Q: What are the starting sequences, and how does the design sit?

A: The target is a secreted protein from Streptomyces leeuwenhoekii, possibly a single domain of it: MKTRKIGAALTVALAALAYAGAPAAADGHVQRFDGSARVTFYSTGEKLKVCDGRKDGHSAVGRLYRSDTGKTYSVWRRAGVGCSTFNYSMPEGTDVKYRACLGNWNNKTYWGCSVRVDDEA

The starting binder is a nanobody, numbered sequentially and not by an antibody scheme: QVQLVESGGGLVQAGGTLKLSCAASGSTFFIVRRAWYRQAPGKQRELVASIDRGGDTYYADSVKGRFTISKDNAENTLYLRMNSLKPEDTAVYYCKARQRSGLTFNTYWGQGTQVTVSS

Here is the predicted structure of the unmutated complex.
């Protein structure tokens, strides 16, 4: 009877490693005038954070243009008020443009977009 | 409102070293990223290295370990130290700066400096 739980020590070590990975500062931010949809871009790690700021039955949608593909993508926060962060893989120096919109996930429509902000991955 | 002037190019034998400089002048506030690009005859301009305001750097795979980008904020000068030069590095080298202007950038390019690496 000498066997002890090893998993508790490993769990503590994993938690410490995860904590050391704190997110980088944002490069840019844009939002709707009332904060109902907000988008933050992090060039380090090519991350887009999309936040829903109101409990109004709509989704928050990031619209992200990428120069490497020449296309604009919808990036959805679907889980109500709060934020979701999405990681991308894109070449260094890629031009991006982004804005925050309201949307309806069921029919994939968006409207009421903020101004668009330019940035660089 | 920003002018970029490259210098330090020239002819060098393979295995040699060069140091390129890019002096920036004018209204240089809010420059958020600086970079070196190069263009060989008949090829597209390619990113070689970049450095942001915080000092984070990027290098193309073809130059990683041989080239070093750096900046001197007091002199508004960007550098590229090029070691172990190869004939494939022969190109016109361009300095680029991106200046945040509200929701967009002003983008500035230098005139270029020729680097020729002989075998």
């Amino acid at each position: 009877m000498k066997t002890r739980k090893i998993g508790a020590a490993l769990t503590v070590a994993l938690a410490a490693l995860a904590y050391a990975g704190a997110p980088a500062a944002a490069d840019g931010h844009v939002q709707r005038f009332d904060g109902s949809a907000r988008v933050t871009f992090y060039s380090t790690g090519e991350k887009l954070k999309v936040c829903d700021g109101r409990k109004d039955g709509h989704s928050a949608v990031g619209r992200l243009y990428r120069s490497d593909t020449g296309k604009t993508y919808s990036v959805w926060r679907r889980a109500g008020v709060g934020c979701s962060t999405f990681n991308y893989s894109m070449p260094e120096g890629t031009d991006v443009k982004y804005r925050a919109c309201l949307g309806n996930w069921n029919n994939k429509t968006y409207w009421g977009c903020s101004v668009r902000v330019d940035d660089e991955a | 409102q920003v002018q970029l002037v490259e210098s330090g190019g020239g002819l060098v034998q393979a295995g040699g070293t060069l140091k390129l400089s890019c002096a920036a002048s004018g209204s240089t506030f809010f420059i958020v990223r600086r970079a070196w690009y190069r263009q060989a005859p008949g090829k597209q301009r390619e990113l070689v290295a970049s450095i942001d305001r915080g000092g984070d750097t990027y290098y193309a795979d073809s130059v990683k370990g041989r080239f070093t980008i750096s900046k001197d904020n007091a002199e508004n000068t960007l550098y590229l130290r090029m070691n172990s030069l190869k004939p494939e590095d022969t190109a016109v080298y361009y300095c680029k700066a991106r200046q945040r202007s509200g929701l967009t950038f002003n983008t500035y390019w230098g005139q270029g400096t020729q680097v020729t690496v002989s075998s």

Every structure and binding effect here is a computer prediction, not a measurement. The nanobody's CDR3 loop lies along the target's acidic final strand, contacting it through Arg98, Arg100, Leu103, Thr104 and Phe105. Arg33 in CDR1 reaches the same strand, while framework Leu47 and CDR2's Tyr58 rest against the target's Glu92. Each round makes a mutation in the working design, the best nanobody so far, and compares the two.

Q: What happens with valine in place of Arg33?

A: It underperforms in silico, and no reliable pose emerges. The arginine forms salt bridges with the target's Glu92 and Glu120 and hydrogen bonds to the backbone of its Ala121. Valine is short and uncharged, so it probably leaves that acidic patch without a partner.

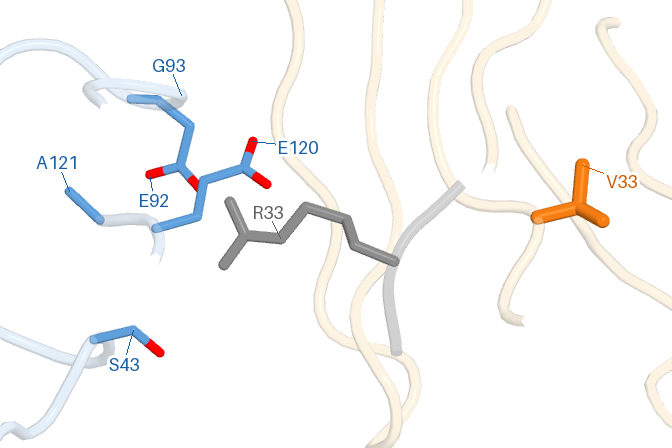
Valine in place of Arg33, overlaid on the earlier pose near target Glu92, Glu120 and Ala121, with the old side chain gray, the new one orange and target residues blue. Each close-up shows one of several predicted models, with close polar atoms joined by dashes; a bond that most other predictions lack is treated as absent in the text.

Q: And serine in place of Lys96, in CDR3?

A: The modelled interaction gets much weaker, with no dependable pose. Lys96 only grazes the target's Glu120, so direct contact hardly explains the loss. Its positive charge may matter near so acidic a surface, or it may support the loop.

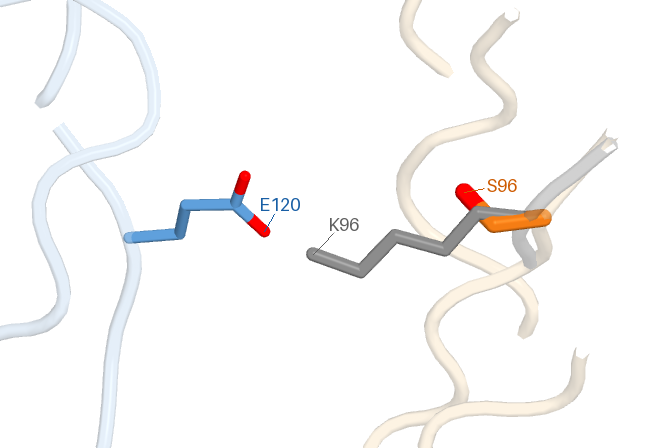
Serine in place of Lys96, laid onto the earlier pose beside target Glu120.

Q: How does isoleucine in place of Thr104 fare?

A: It scores far below the working design and cannot be placed with confidence. Threonine sits against the target's Asp118 and hydrogen bonds to it. Isoleucine keeps the branched shape but is larger and nonpolar, plausibly a poor neighbor for a carboxylate.

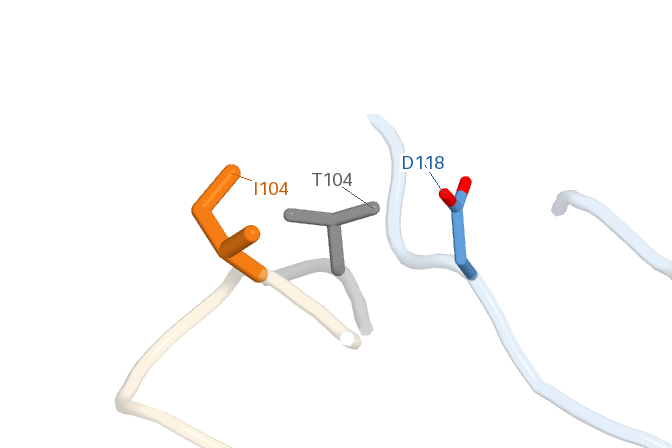
Isoleucine in place of Thr104, overlaid on the earlier pose near target Asp118.

Q: What about lysine in place of Arg100?

A: This underperforms badly in silico, leaving the pose uncertain. Arg100 makes a salt bridge with the target's Asp119 and a hydrogen bond to the backbone of its Asp118. Lysine keeps the charge, which suggests that arginine's broad, flat guanidinium group is needed to serve both partners.

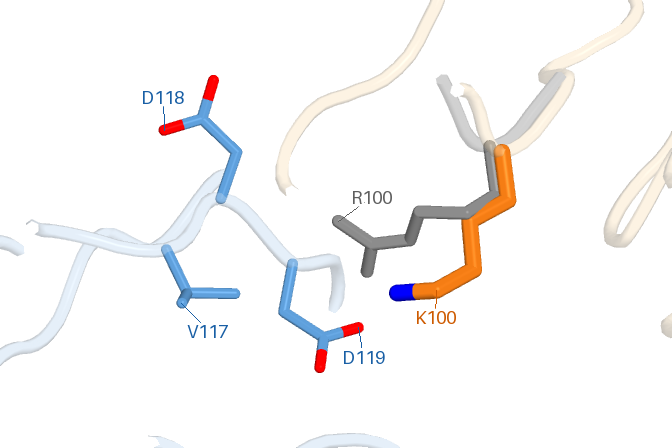
Lysine in place of Arg100, set on the earlier pose by target Asp118 and Asp119.

Q: What does phenylalanine in place of Thr104 do?

A: The modelled interaction gets weaker, and the binding mode is unresolved. An aromatic ring cannot reproduce threonine's hydrogen bond to the target's Asp118. As with isoleucine, a bulky hydrophobic group seems ill suited to this spot.

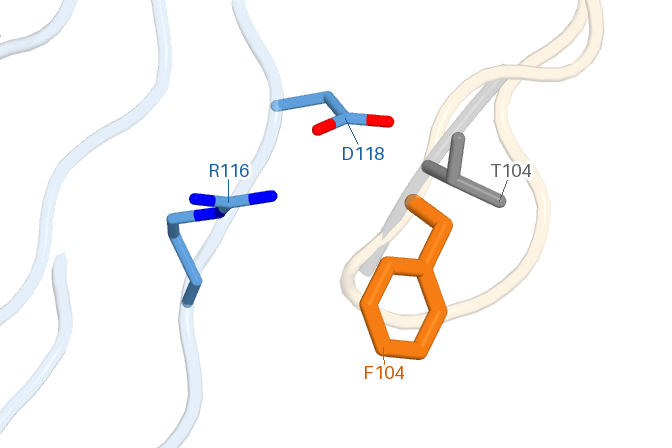
Phenylalanine in place of Thr104, with target Arg116 and Asp118.

Q: And valine in place of Phe105?

A: It scores well below the working design, without a trustworthy pose. The phenylalanine lies across the target's Asp118, Asp119 and Glu120. Valine branches close to the backbone and may be too short to cover that stretch.

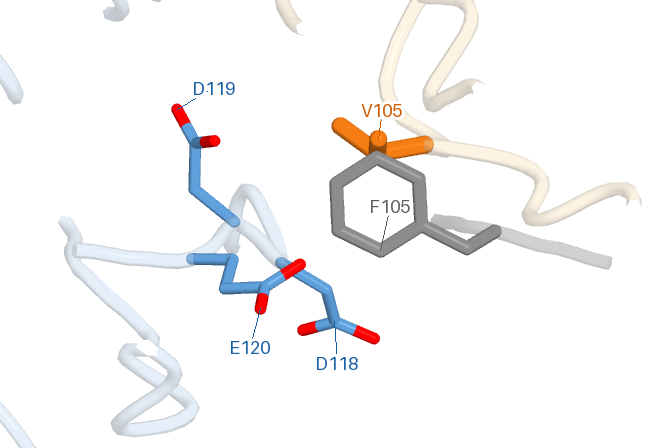
Valine in place of Phe105, beside target Asp118, Asp119 and Glu120.

Q: How about tryptophan in place of Phe105?

A: The modelled interaction weakens sharply, and the nanobody finds no convincing position. Tryptophan is aromatic too, but its double ring may be too large for the space phenylalanine occupies against the target's strand.

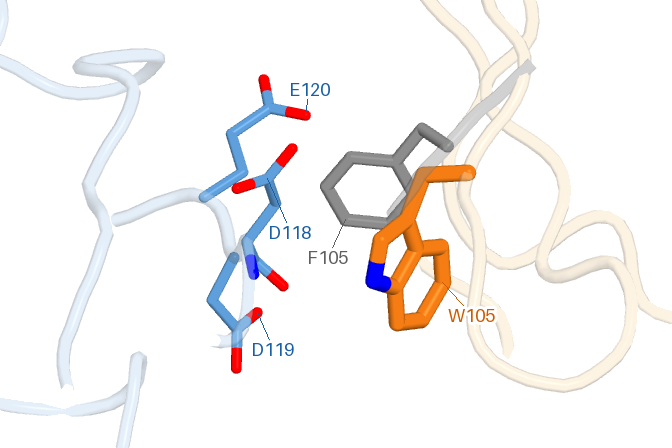
Tryptophan in place of Phe105, overlaid on the earlier pose along target Asp118 to Glu120.

Q: What comes of leucine in place of Phe105?

A: It outperforms the working design in silico and is carried forward. Leucine still rests on the target's Asp118 and Asp119 but leaves its Glu120, and the pose shifts. The binder's Lys96 now forms a salt bridge with that glutamate, and Arg98 settles against it. Arg33 gains a hydrogen bond to the target's Ser43, while Thr104 loses its bond to the target's Asp118. Leucine may preserve the packing while making room for the basic side chains.

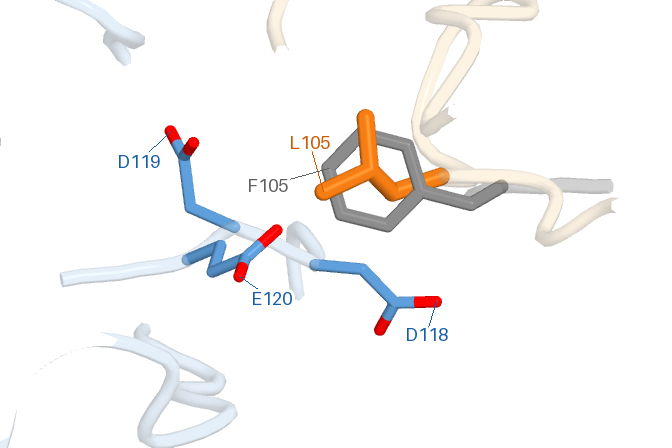
Leucine in place of Phe105, with target Asp118, Asp119 and Glu120.

Q: And asparagine in place of Leu105?

A: That scores far below the leucine design, with no credible pose. Asparagine is similar in size and shape but polar. The packing against the target's Asp118 and Asp119 therefore seems to need a hydrophobic side chain, even though both are charged.

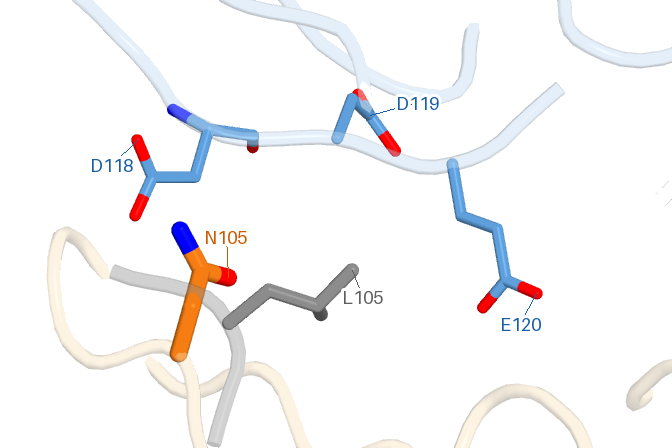
Asparagine in place of Leu105, laid onto the earlier pose near target Asp118 to Glu120.

Q: What about asparagine in place of Thr104?

A: It scores about level, so threonine stays. In the shifted pose, either residue only brushes the target's Asp118. A small polar side chain appears acceptable here even without a steady hydrogen bond.

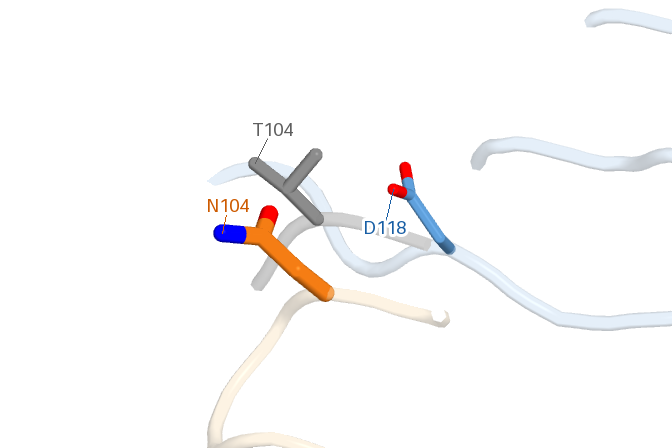
Asparagine in place of Thr104, next to target Asp118.

Q: What happens with glutamate in place of Asp56, in CDR2?

A: The modelled interaction is essentially unchanged, and the mutation is not kept. Aspartate scarcely reaches the target's Thr44, whereas the longer glutamate presses against it and forms a hydrogen bond. The cost of desolvating and ordering a flexible charged group may cancel the gain.

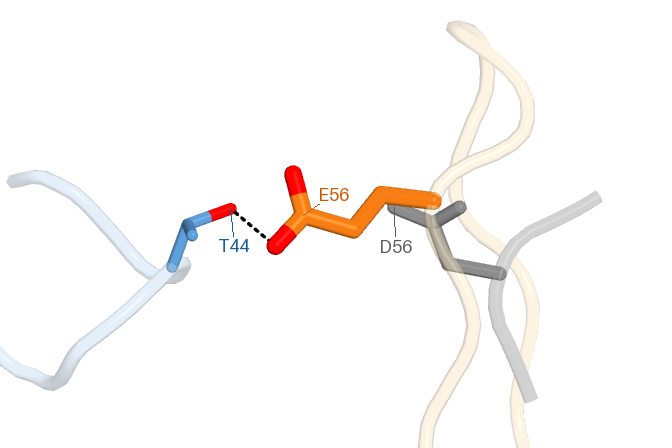
Glutamate in place of Asp56, beside target Thr44.

Q: And valine in place of Arg98?

A: It performs much the same in silico, so the working design keeps arginine. Salt bridges to the target's Asp95 and Glu120 disappear, and valine makes only glancing contact with that glutamate. The binder's Arg33 gains a hydrogen bond to the glutamate's backbone, which may compensate. Evidently a modelled salt bridge can be dispensable.

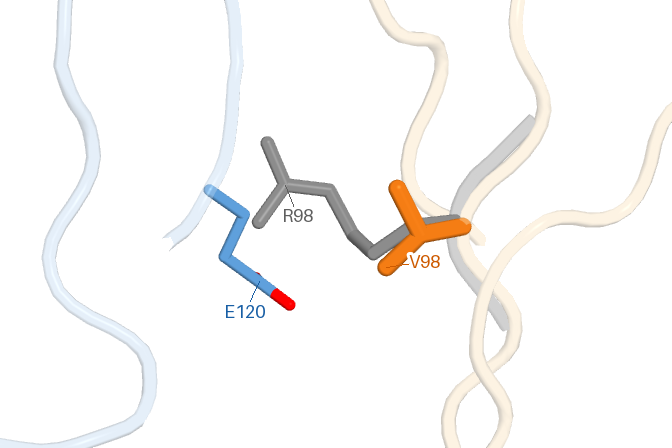
Valine in place of Arg98 near target Glu120, with the old binder laid onto the new pose.

Q: How does proline in place of Arg33 do?

A: It underperforms heavily in silico, and no pose is well supported. In the working design, the arginine hydrogen bonds to the target's Ser43 and Ala121 backbone, and both lies against and pairs with its Glu120. Like valine, proline lacks the reach and charge for this, and it may also distort the binder's backbone.

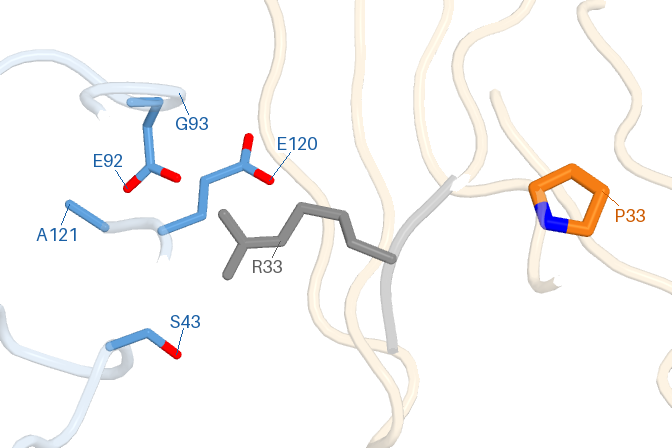
Proline in place of Arg33, overlaid on the earlier pose near target Ser43, Glu120 and Ala121.

Q: What about phenylalanine in place of Arg100?

A: The modelled interaction becomes far weaker, with no clear pose. The ring is flat like a guanidinium group, but offers neither a charge for the target's Asp119 nor a donor for its Asp118 backbone. Together with the lysine result, this suggests that both charge and hydrogen bonding geometry matter.

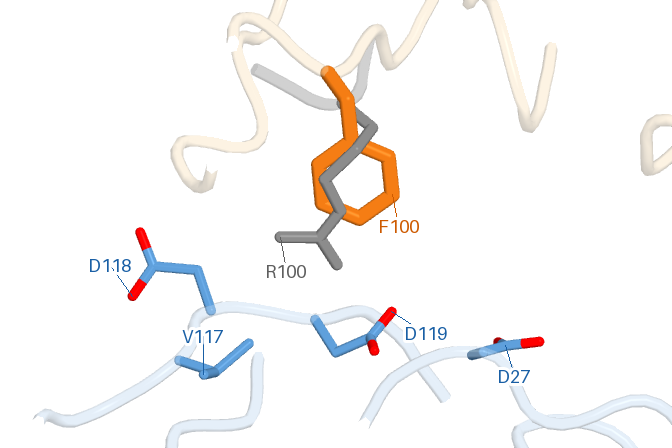
Phenylalanine in place of Arg100, set on the earlier pose by target Val117, Asp118 and Asp119.

Q: And valine in place of Leu103?

A: It scores above the working design and takes over that role. The side chain's packing moves from the target's Val115 to its Val117, and the backbone-to-backbone hydrogen bond with its Asp118 remains. The backbone of the binder's Leu105 also gains a hydrogen bond to that aspartate. Valine favors extended conformations, so it may help CDR3 align with the target's strand.

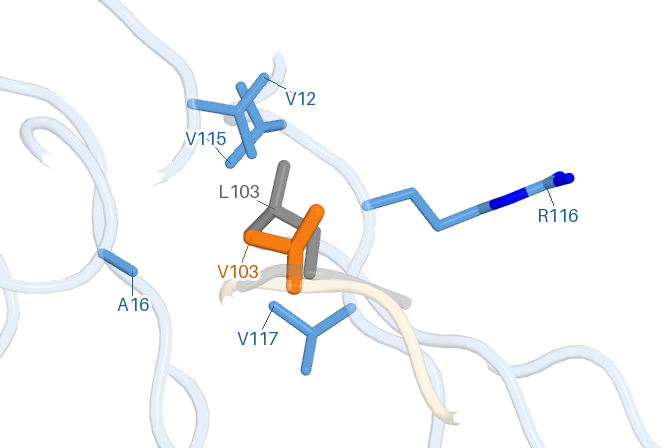
Valine in place of Leu103 near target Val115 and Val117, with the old binder laid onto the new pose.

Q: What does asparagine in place of Thr104 do in this background?

A: It comes out about even in silico, and threonine remains. Both side chains just skim the target's Asp118. The backbone hydrogen bond from the binder's Leu105 to that residue is lost, which suggests it contributes little.

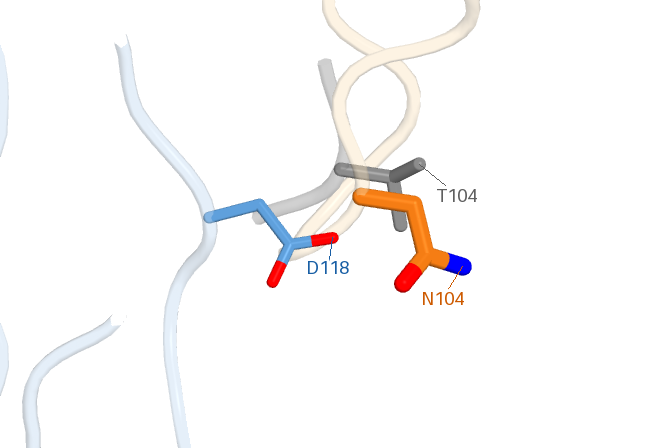
Asparagine in place of Thr104, with target Asp118.

Q: How about serine in place of Gly102?

A: The modelled interaction gets weaker. Neither residue touches the target consistently, so the contacts give no explanation. Glycine allows backbone angles that other residues resist, and CDR3 may use that freedom to turn.

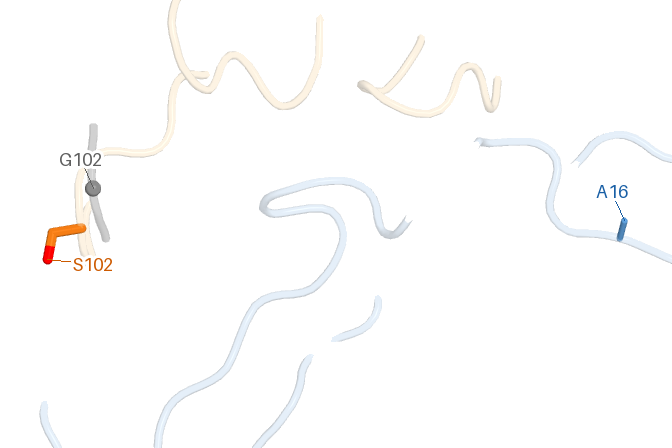
Serine in place of Gly102, near target Ala16.

Q: And proline in place of Asn106?

A: This outperforms the working design in silico and is kept. Neither residue makes lasting contact with the target. The binder even loses Arg33's packing against the target's Glu120 and Leu105's backbone bond to its Asp118, so contacts do not account for the gain. Proline's ring may stiffen CDR3 in a shape suited to binding.

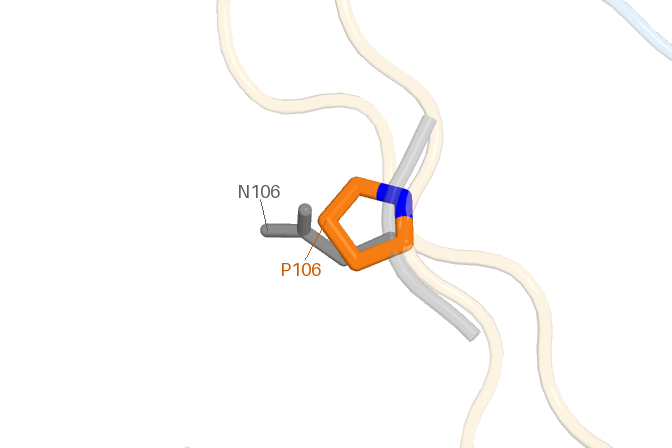
Proline in place of Asn106, with no target residue close enough to be drawn.

Q: What happens with asparagine in place of Lys96?

A: It scores far below the working design, so lysine stays. The salt bridge to the target's Glu120 disappears, and asparagine finds no steady contact of its own, although the binder's Arg33 regains its packing on that glutamate. Serine and asparagine are both short and neutral, which points to a need for lysine's reach and charge.

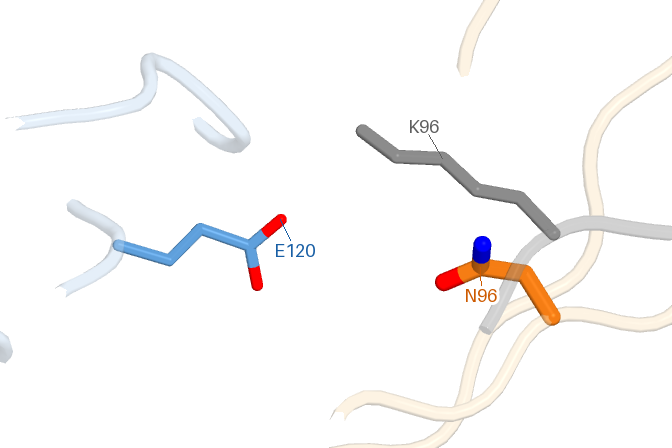
Asparagine in place of Lys96, beside target Glu120.

Q: Which design comes out best overall?

A: The one with valine in place of Leu103, leucine in place of Phe105 and proline in place of Asn106: QVQLVESGGGLVQAGGTLKLSCAASGSTFFIVRRAWYRQAPGKQRELVASIDRGGDTYYADSVKGRFTISKDNAENTLYLRMNSLKPEDTAVYYCKARQRSGVTLPTYWGQGTQVTVSS

It scores far above the starting design, though its predicted interface is only moderately confident and real binding is unknown.

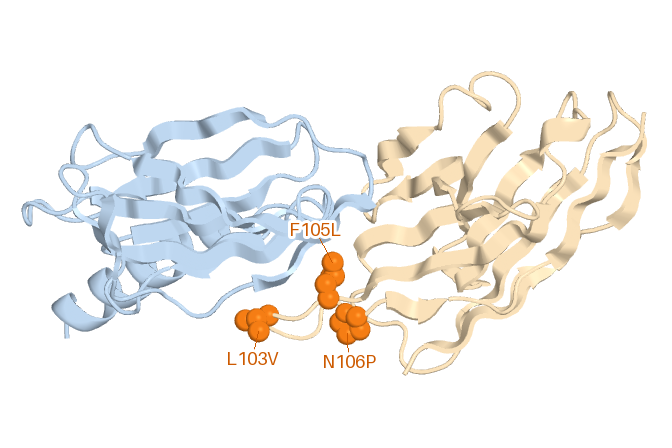
The whole final complex, with the target pale blue, the binder pale orange and side chains that differ from the start as orange spheres.

Q: So what does this target want from a binder?

A: The predictions favor basic side chains directed at its acidic final strand. On the binder, that means Arg33 and Lys96 for the target's Glu120, and Arg100 for its Asp119 and Asp118 backbone, where even lysine is a poor substitute. Arg98's salt bridges appear optional, and an extra hydrogen bond from position 56 brings no predicted benefit. The binder's Leu47 and Tyr58 rest on the target's Glu92, and its Asp52 on the target's Ala25, but their importance is untested.

Along CDR3, the predictions favor carefully sized hydrophobic residues: valine at 103, against the target's Val117, and leucine at 105, over its Asp118 and Asp119. They also favor a small polar residue at 104, with glycine at 102 and proline at 106, probably for loop shape. They argue against short neutral residues at 33 or 96, replacing Arg100, bulky hydrophobic groups at 104, and a side chain at 105 that is too short, too large or polar.